The target is nucleoside 2-deoxyribosyltransferase from Microbacterium, an enzyme that moves deoxyribose between nucleobases. The site is a largely helical patch of its surface, and the binder is a nanobody.

Target sequence: MLIYIAGPMTGLPEFNYPAFRSAAAELSERGFEVEDPSTNENPTPGDYHGWLRAGLAQLIRCDAVALLDGWEASGGARLEVNVAATLGLRVAPLDAWLAQARQEITA

Starting nanobody: EVQLVESGGGLVQPGRSLTLSCAASGFTVSNAFMGWYRQAPGKQRELVAAILNGLILYADSVKGRFTISRDNAKNSIYLQMNSLRPEDTALYYCAADTDYYGDDMYWGQGTQVTVSS

A model of the two together, with the target as the first chain:
Amino acid sequence: MLIYIAGPMTGLPEFNYPAFRSAAAELSERGFEVEDPSTNENPTPGDYHGWLRAGLAQLIRCDAVALLDGWEASGGARLEVNVAATLGLRVAPLDAWLAQARQEITA
Amino acid sequence: EVQLVESGGGLVQPGRSLTLSCAASGFTVSNAFMGWYRQAPGKQRELVAAILNGLILYADSVKGRFTISRDNAKNSIYLQMNSLRPEDTALYYCAADTDYYGDDMYWGQGTQVTVSS
Repeated sequence: MLIYIAGPMTGLPEFNYPAFRSAAAELSERGFEVEDPSTNENPTPGDYHGWLRAGLAQLIRCDAVALLDGWEASGGARLEVNVAATLGLRVAPLDAWLAQARQEITA
Repeated sequence: EVQLVESGGGLVQPGRSLTLSCAASGFTVSNAFMGWYRQAPGKQRELVAAILNGLILYADSVKGRFTISRDNAKNSIYLQMNSLRPEDTALYYCAADTDYYGDDMYWGQGTQVTVSS
């Protein structure tokens, strides 16, 4: 299962990249494959549409979306979630994905 | 012109229920990110529940107690709040992202919910 990580970047320290990397590591430890948009290189610094285009290109290849805290305040994340929902992808908070793996172990 | 009008707040005892309503105009609620947010005195505004397309999300603190719903015919969203607790006391806002352009959203004026004995 290939999971896209969606969350806020703009206006946060280090573009919130540590939160994306941490989420990617935790999801990978649970056996998920991950598309992490914090690894993308924006063609032009400050190019909002180029940033969105790169994230959407990753998203459309994914099966699901994991949401970081604060995603609802980010216009880019809201757009990505709208696209994901329209495509029928499963969308859930990061901790729900991590809890799912824990429940599978206890079964 | 986008407008959001909340109603249904009030003073209730712990364990009781309230239903909040948000009537929208100037856009179609089925096409938008719609959310309920709350802000308690001295705290940051936080997401309570959101609906976007076929997706519904809840804050962990309200899961199993609150239900968001959408009525497309009335162009409205609702928040059914059951088993209310004193920590649910807050000013509750309806919010919408109608065009997915930037971070800004439209906000209602808010409706006060007070849970006290």

All structures and binding effects described here are computed, and none is measured. Residues are numbered sequentially along each chain, without an antibody numbering scheme.

At the start, the nanobody's CDR3 gathers around target Arg78: Asp97 forms a salt bridge with it, Tyr100 and Met105 lie against it, and the loop backbone adds hydrogen bonds. Phe33 in CDR1 meets target Trp71, Glu72 and Arg78, while CDR2 covers target Trp71, Val81, Asn82, Ala85, Thr86 and Val91. Each design makes substitutions in the baseline, the best nanobody so far, and is compared with it.

Phe33→Leu/Leu55→Ile/Asp97→Ile is predicted to be very harmful. The variant cannot be placed reliably on the target, so only the old contacts offer clues. Isoleucine cannot replace the salt bridge from Asp97 to target Arg78, and Leu33 lacks the ring that lay against target Trp71 and Arg78. Either loss could matter, as could the altered shape beside target Val91.

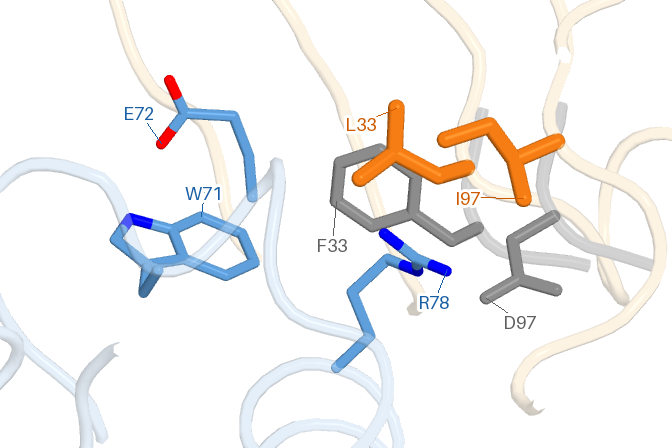
Phe33→Leu/Asp97→Ile near target Trp71, Glu72 and Arg78, with old side chains in gray, new ones in orange and target residues in blue. Dashes in these pictures mark polar contacts in a single prediction; a bond that most other predictions lack is treated as absent in the text.

Asp103→Tyr/Asp104→Glu scores below the baseline. Both aspartates hydrogen-bond to target Arg78 through their backbones, and Asp103 also bonds to the backbone of target Gly75. The new arrangement is uncertain, but a bulky tyrosine may be unable to reproduce that short polar link.

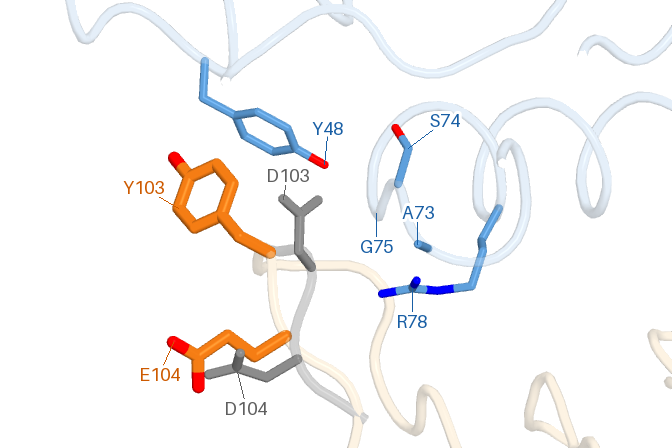
Asp103→Tyr/Asp104→Glu beside target Ser74, Gly75 and Arg78.

Tyr100→Val/Asp103→His is predicted to impair binding severely. No dependable model of the complex emerges. Valine is probably too small to span target Arg78, Leu79 and Asn82 as the tyrosine does, and the aspartate that bonds to target Gly75 is again removed.

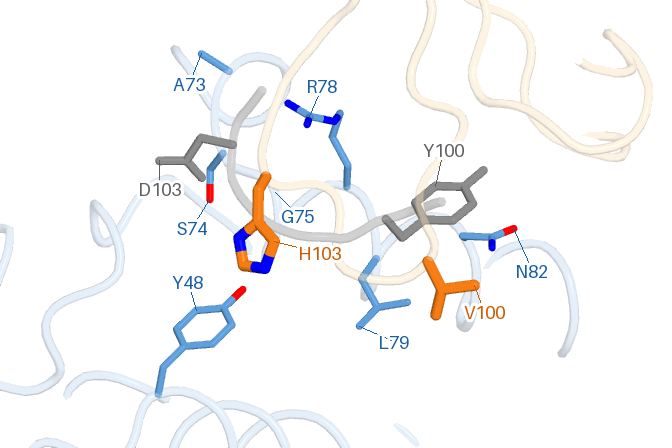
Tyr100→Val/Asp103→His with target Gly75, Arg78, Leu79 and Asn82.

With Leu55→Trp/Met105→Asp, the design scores far below the baseline, and its position on the target is unresolved. Tryptophan may crowd the space that leucine occupies next to target Val91. Aspartate might seem a natural partner for target Arg78, but it gives up the long nonpolar side chain that rests against that arginine.

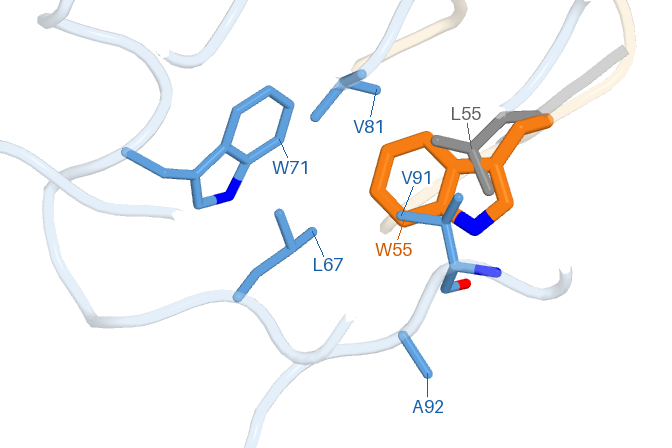
Leu55→Trp, overlaid on the baseline's pose, among target Leu67, Trp71, Val81 and Val91.

Asn53→Asp/Leu57→Pro/Tyr100→Phe is predicted to be harmful. Asp53 still touches target Ala85 but loses the hydrogen bond to target Thr86. Pro57 meets target Trp71 and Glu72, and Phe100 preserves the tyrosine's packing. Elsewhere, binder Tyr101 gains a hydrogen bond to target His49, while binder Gly102 loses its bond to target Arg78. The lost bonds or proline's constraint on the backbone could explain the decline.

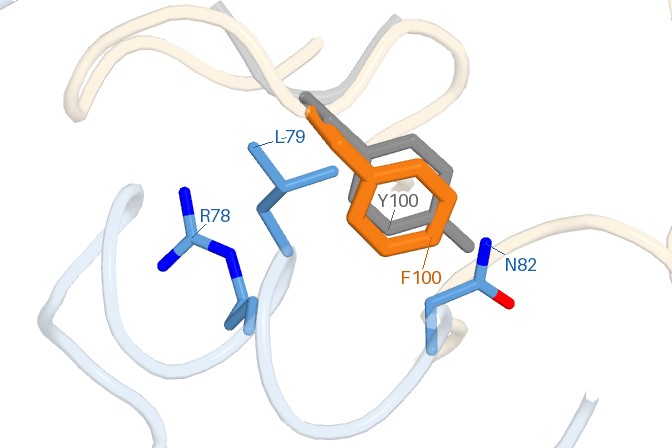
Tyr100→Phe against target Arg78, Leu79 and Asn82.

Leu52→Ser/Gly102→Trp is predicted to be harmless, scoring about level with the baseline, and is not kept. Ser52 exchanges packing against target Val81 and Asn82 for a hydrogen bond to the latter. Trp102 reaches target Thr10, Gly46 and Tyr48, and its backbone bonds to target Tyr48 and Gly75 instead of Arg78. Gains and losses may cancel here, so a wider footprint need not make a better design.

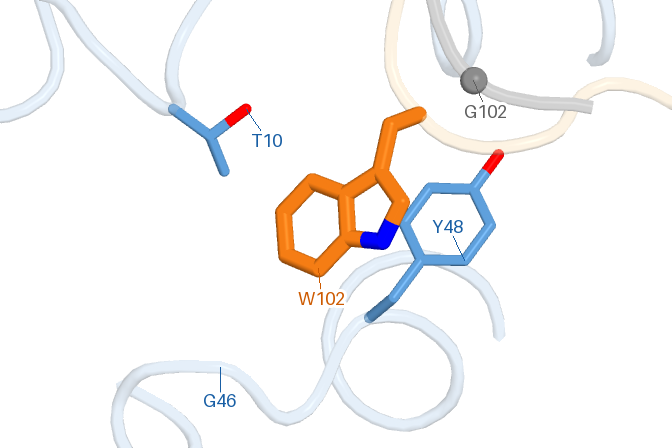
Gly102→Trp with target Thr10, Gly46 and Tyr48.

Phe33→Tyr/Asn53→Arg is predicted to improve binding and becomes the baseline. Arg53 retains the contact with target Ala85 and the hydrogen bond to Thr86, and adds a bond to target Asn82. Its long side chain and multiple donors appear well suited to bridging polar residues a helical turn apart. Tyr33 stays against target Glu72 and Arg78, while binder Leu52 picks up target Trp71 and Arg78. Since the substitutions arrive together, neither can take sole credit.

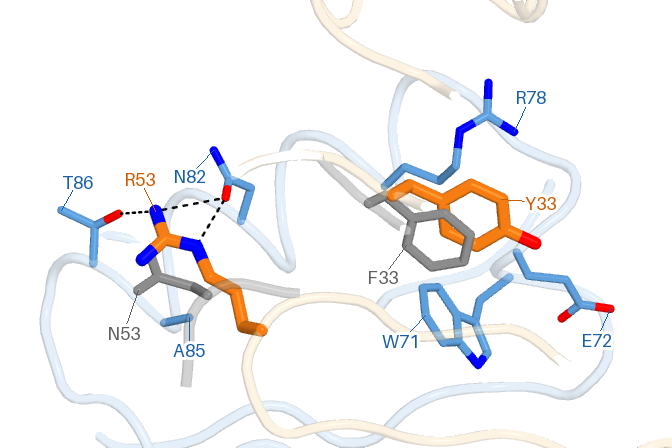
Phe33→Tyr/Asn53→Arg with target Glu72, Arg78, Asn82, Ala85 and Thr86.

Leu52→Val/Leu57→Lys scores below this new baseline. Leu52 lies against target Trp71, Arg78 and Val81, whereas the shorter valine touches only Asn82. Lys57 forms a salt bridge with target Glu72 but gives up leucine's packing there and on Trp71. Both positions thus withdraw from the target's tryptophan, which may cost more than the charge pair returns.

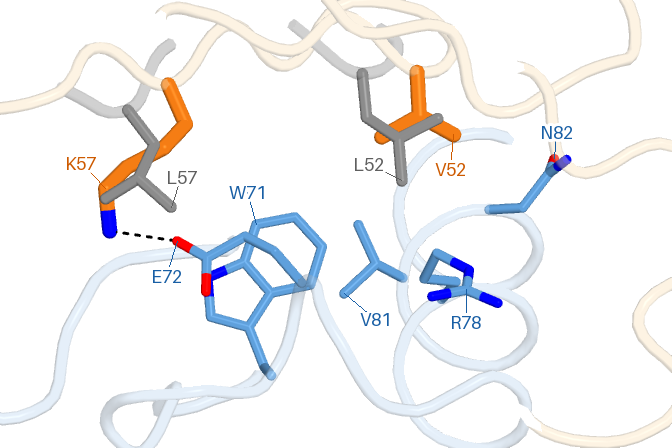
Leu52→Val/Leu57→Lys near target Trp71, Glu72, Val81 and Asn82.

Leu55→Val/Leu57→Lys is predicted to be helpful, and both substitutions are carried forward. Val55 keeps leucine's contacts with target Trp71 and Val91. Lys57 now lies along target Glu72 and forms salt bridges with both it and target Asp69. The same lysine appeared in the previous design, so its value seems to depend on its neighbours, here Val55 and the retained Leu52.

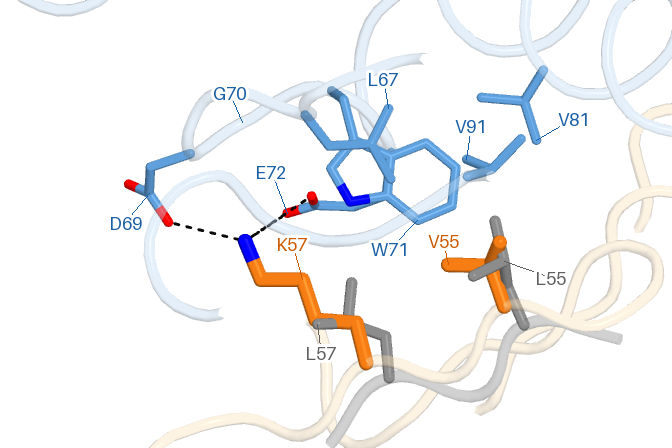
Leu55→Val/Leu57→Lys with target Asp69, Trp71, Glu72 and Val91.

Leu52→Thr/Tyr100→Arg scores far below the baseline and yields no trustworthy placement. Threonine brings a smaller, more polar side chain to target Trp71 and Val81. Arginine replaces an aromatic ring with a positive charge next to target Arg78, where repulsion is plausible.

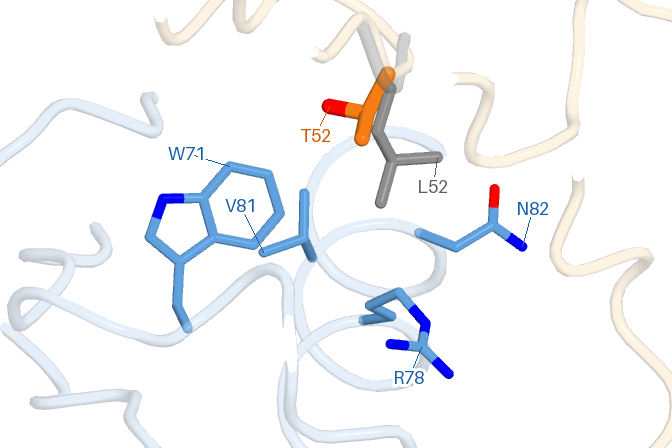
Leu52→Thr, superimposed on the baseline's pose, with target Trp71, Arg78, Val81 and Asn82.

For Leu52→Glu/Asp104→Ser, the prediction is a large impairment of binding, with the new contacts undetermined. Asp104 only grazes target Arg78 in the baseline, so suspicion falls more on Glu52, which would put a charge against the hydrophobic target residues Trp71 and Val81. An effect of serine on the shape of CDR3 remains possible.

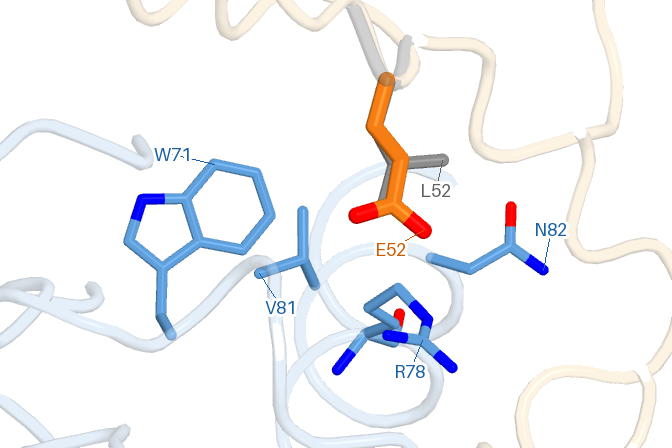
Leu52→Glu, overlaid on the baseline's pose, beside target Trp71, Arg78, Val81 and Asn82.

Leu52→Val/Gly54→Thr/Met105→Leu scores above the baseline and replaces it. This time Val52 contacts target Trp71, Val81 and Asn82. Thr54 brushes target Ala85, where glycine made no lasting contact, and Leu105 takes over methionine's place against target Arg78. Nearby, binder Val55 gains target Val81, binder Lys57 gains target Trp71, and the backbone of binder Asn31 bonds to target Asn82. The pattern suggests a closer fit of CDR2 as a whole, though no single substitution is isolated.

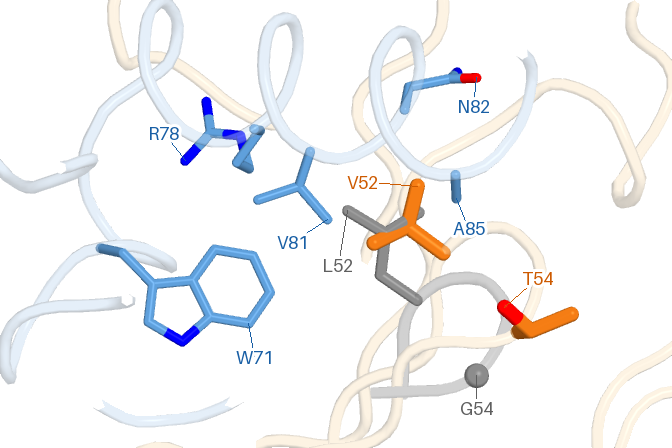
Leu52→Val/Gly54→Thr with target Trp71, Val81, Asn82 and Ala85.

Tyr33→Phe/Lys57→Leu/Tyr101→Lys is predicted to impair binding. Phe33 touches the same residues as tyrosine. Leu57 finds nonpolar contacts with target Leu67, Trp71 and Pro93 but forfeits the salt bridge to Glu72. Lys101 hardly reaches target Tyr48, whereas the ring it replaces rests against both Tyr48 and His49. Binder Val52 and Val55 also lose target Trp71, so several losses probably contribute.

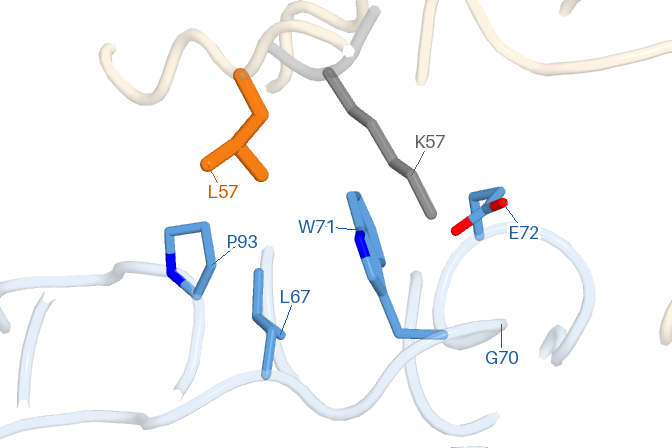
Lys57→Leu among target Leu67, Trp71, Glu72 and Pro93.

Tyr33→Phe/Val52→Ile/Arg53→Asn is predicted to be harmless but brings no clear gain, so the baseline stands. Phe33 keeps target Glu72 and Arg78 while losing Trp71, and Ile52 touches target Arg78 in place of Val81. Asn53 hydrogen-bonds to both target Asn82 and Thr86, which suggests that in this setting a shorter polar residue can do arginine's job.

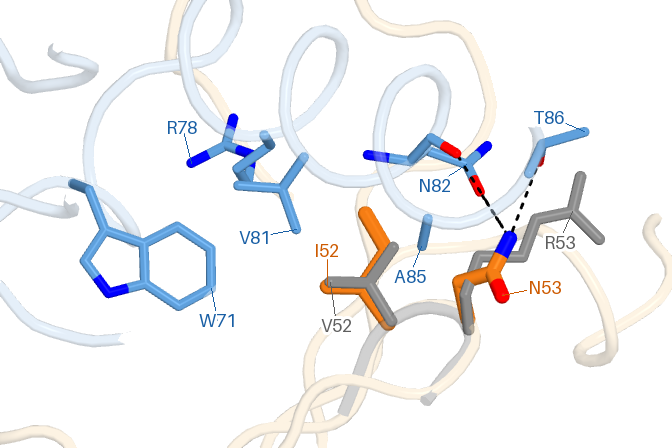
Val52→Ile/Arg53→Asn with target Trp71, Arg78, Asn82 and Thr86.

Asp97→Tyr/Asp104→Lys/Leu105→Asp is predicted to be very harmful. The complex cannot be modelled with confidence, but all three positions border target Arg78 in the baseline. The design removes that arginine's salt-bridge partner, takes away a nonpolar neighbour and introduces a positive charge nearby, any of which could unsettle CDR3.

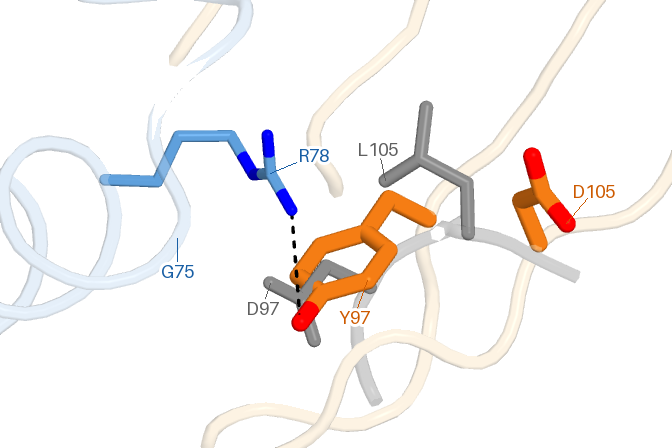
Asp97→Tyr/Leu105→Asp near target Gly75 and Arg78.

Tyr100→Asp/Tyr101→Phe scores below the baseline. Tyr100 lies across target Arg78, Leu79 and Asn82, with hydrogen bonds to Asn82 and, through its backbone, to target Tyr48. Asp100 makes no persistent contact despite the arginine nearby. Phe101 takes up a backbone bond to target Tyr48 and packs against the target's Tyr48, Leu52 and Leu79, but this apparently does not make up for the missing ring.

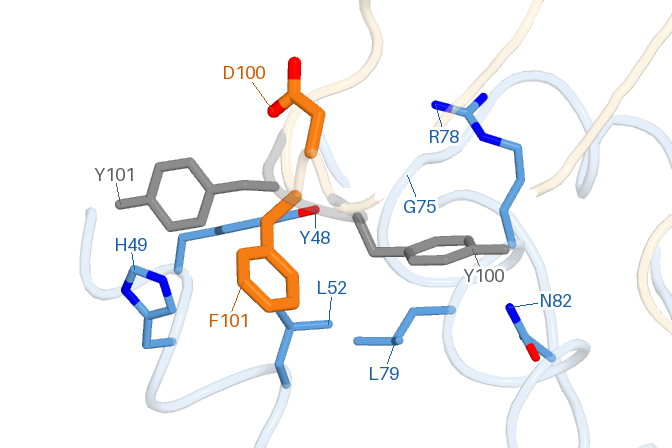
Tyr100→Asp/Tyr101→Phe with target Tyr48, Leu52, Arg78, Leu79 and Asn82.

The best design overall carries Phe33→Tyr/Leu52→Val/Asn53→Arg/Gly54→Thr/Leu55→Val/Leu57→Lys/Met105→Leu. It scores far above the starting nanobody, and its interface is predicted with confidence.

Final nanobody: EVQLVESGGGLVQPGRSLTLSCAASGFTVSNAYMGWYRQAPGKQRELVAAIVRTVIKYADSVKGRFTISRDNAKNSIYLQMNSLRPEDTALYYCAADTDYYGDDLYWGQGTQVTVSS

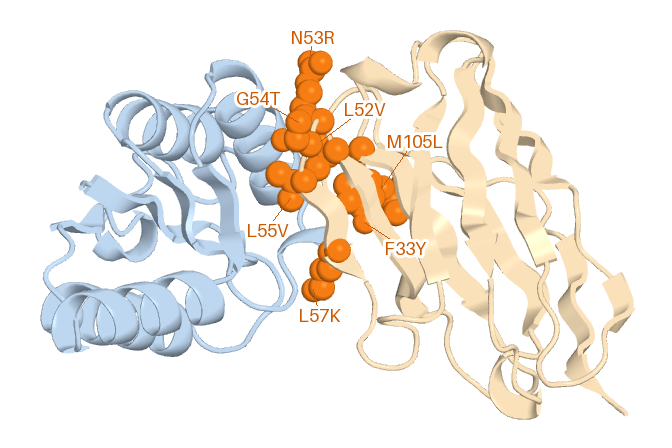
The final complex, with the target in pale blue, the binder in pale orange and side chains that differ from the start as orange spheres.

Against this target, the predictions favor a binder that surrounds target Arg78 with an aspartate at position 97, aromatic rings at 33 and 100, and a nonpolar leucine or methionine at 105. They also favor keeping binder Asp103 for its bond to target Gly75, and a ring at 101 against target Tyr48. In CDR2, they favor modest aliphatic side chains at 52 and 55 over target Trp71, Val81 and Val91, a hydrogen-bond donor such as arginine or asparagine at 53 for target Asn82 and Thr86, and lysine at 57 opposite target Glu72, provided the neighbouring packing holds.

The predictions disfavor designs that lose the aspartate at 97 or 103 or the ring at 100, put an acid at 52 or 105, or bring tryptophan to 55. Each preference is inferred from substitutions made in groups, and context matters: Val52 and Lys57 score below the baseline when first paired, yet both belong to the best design.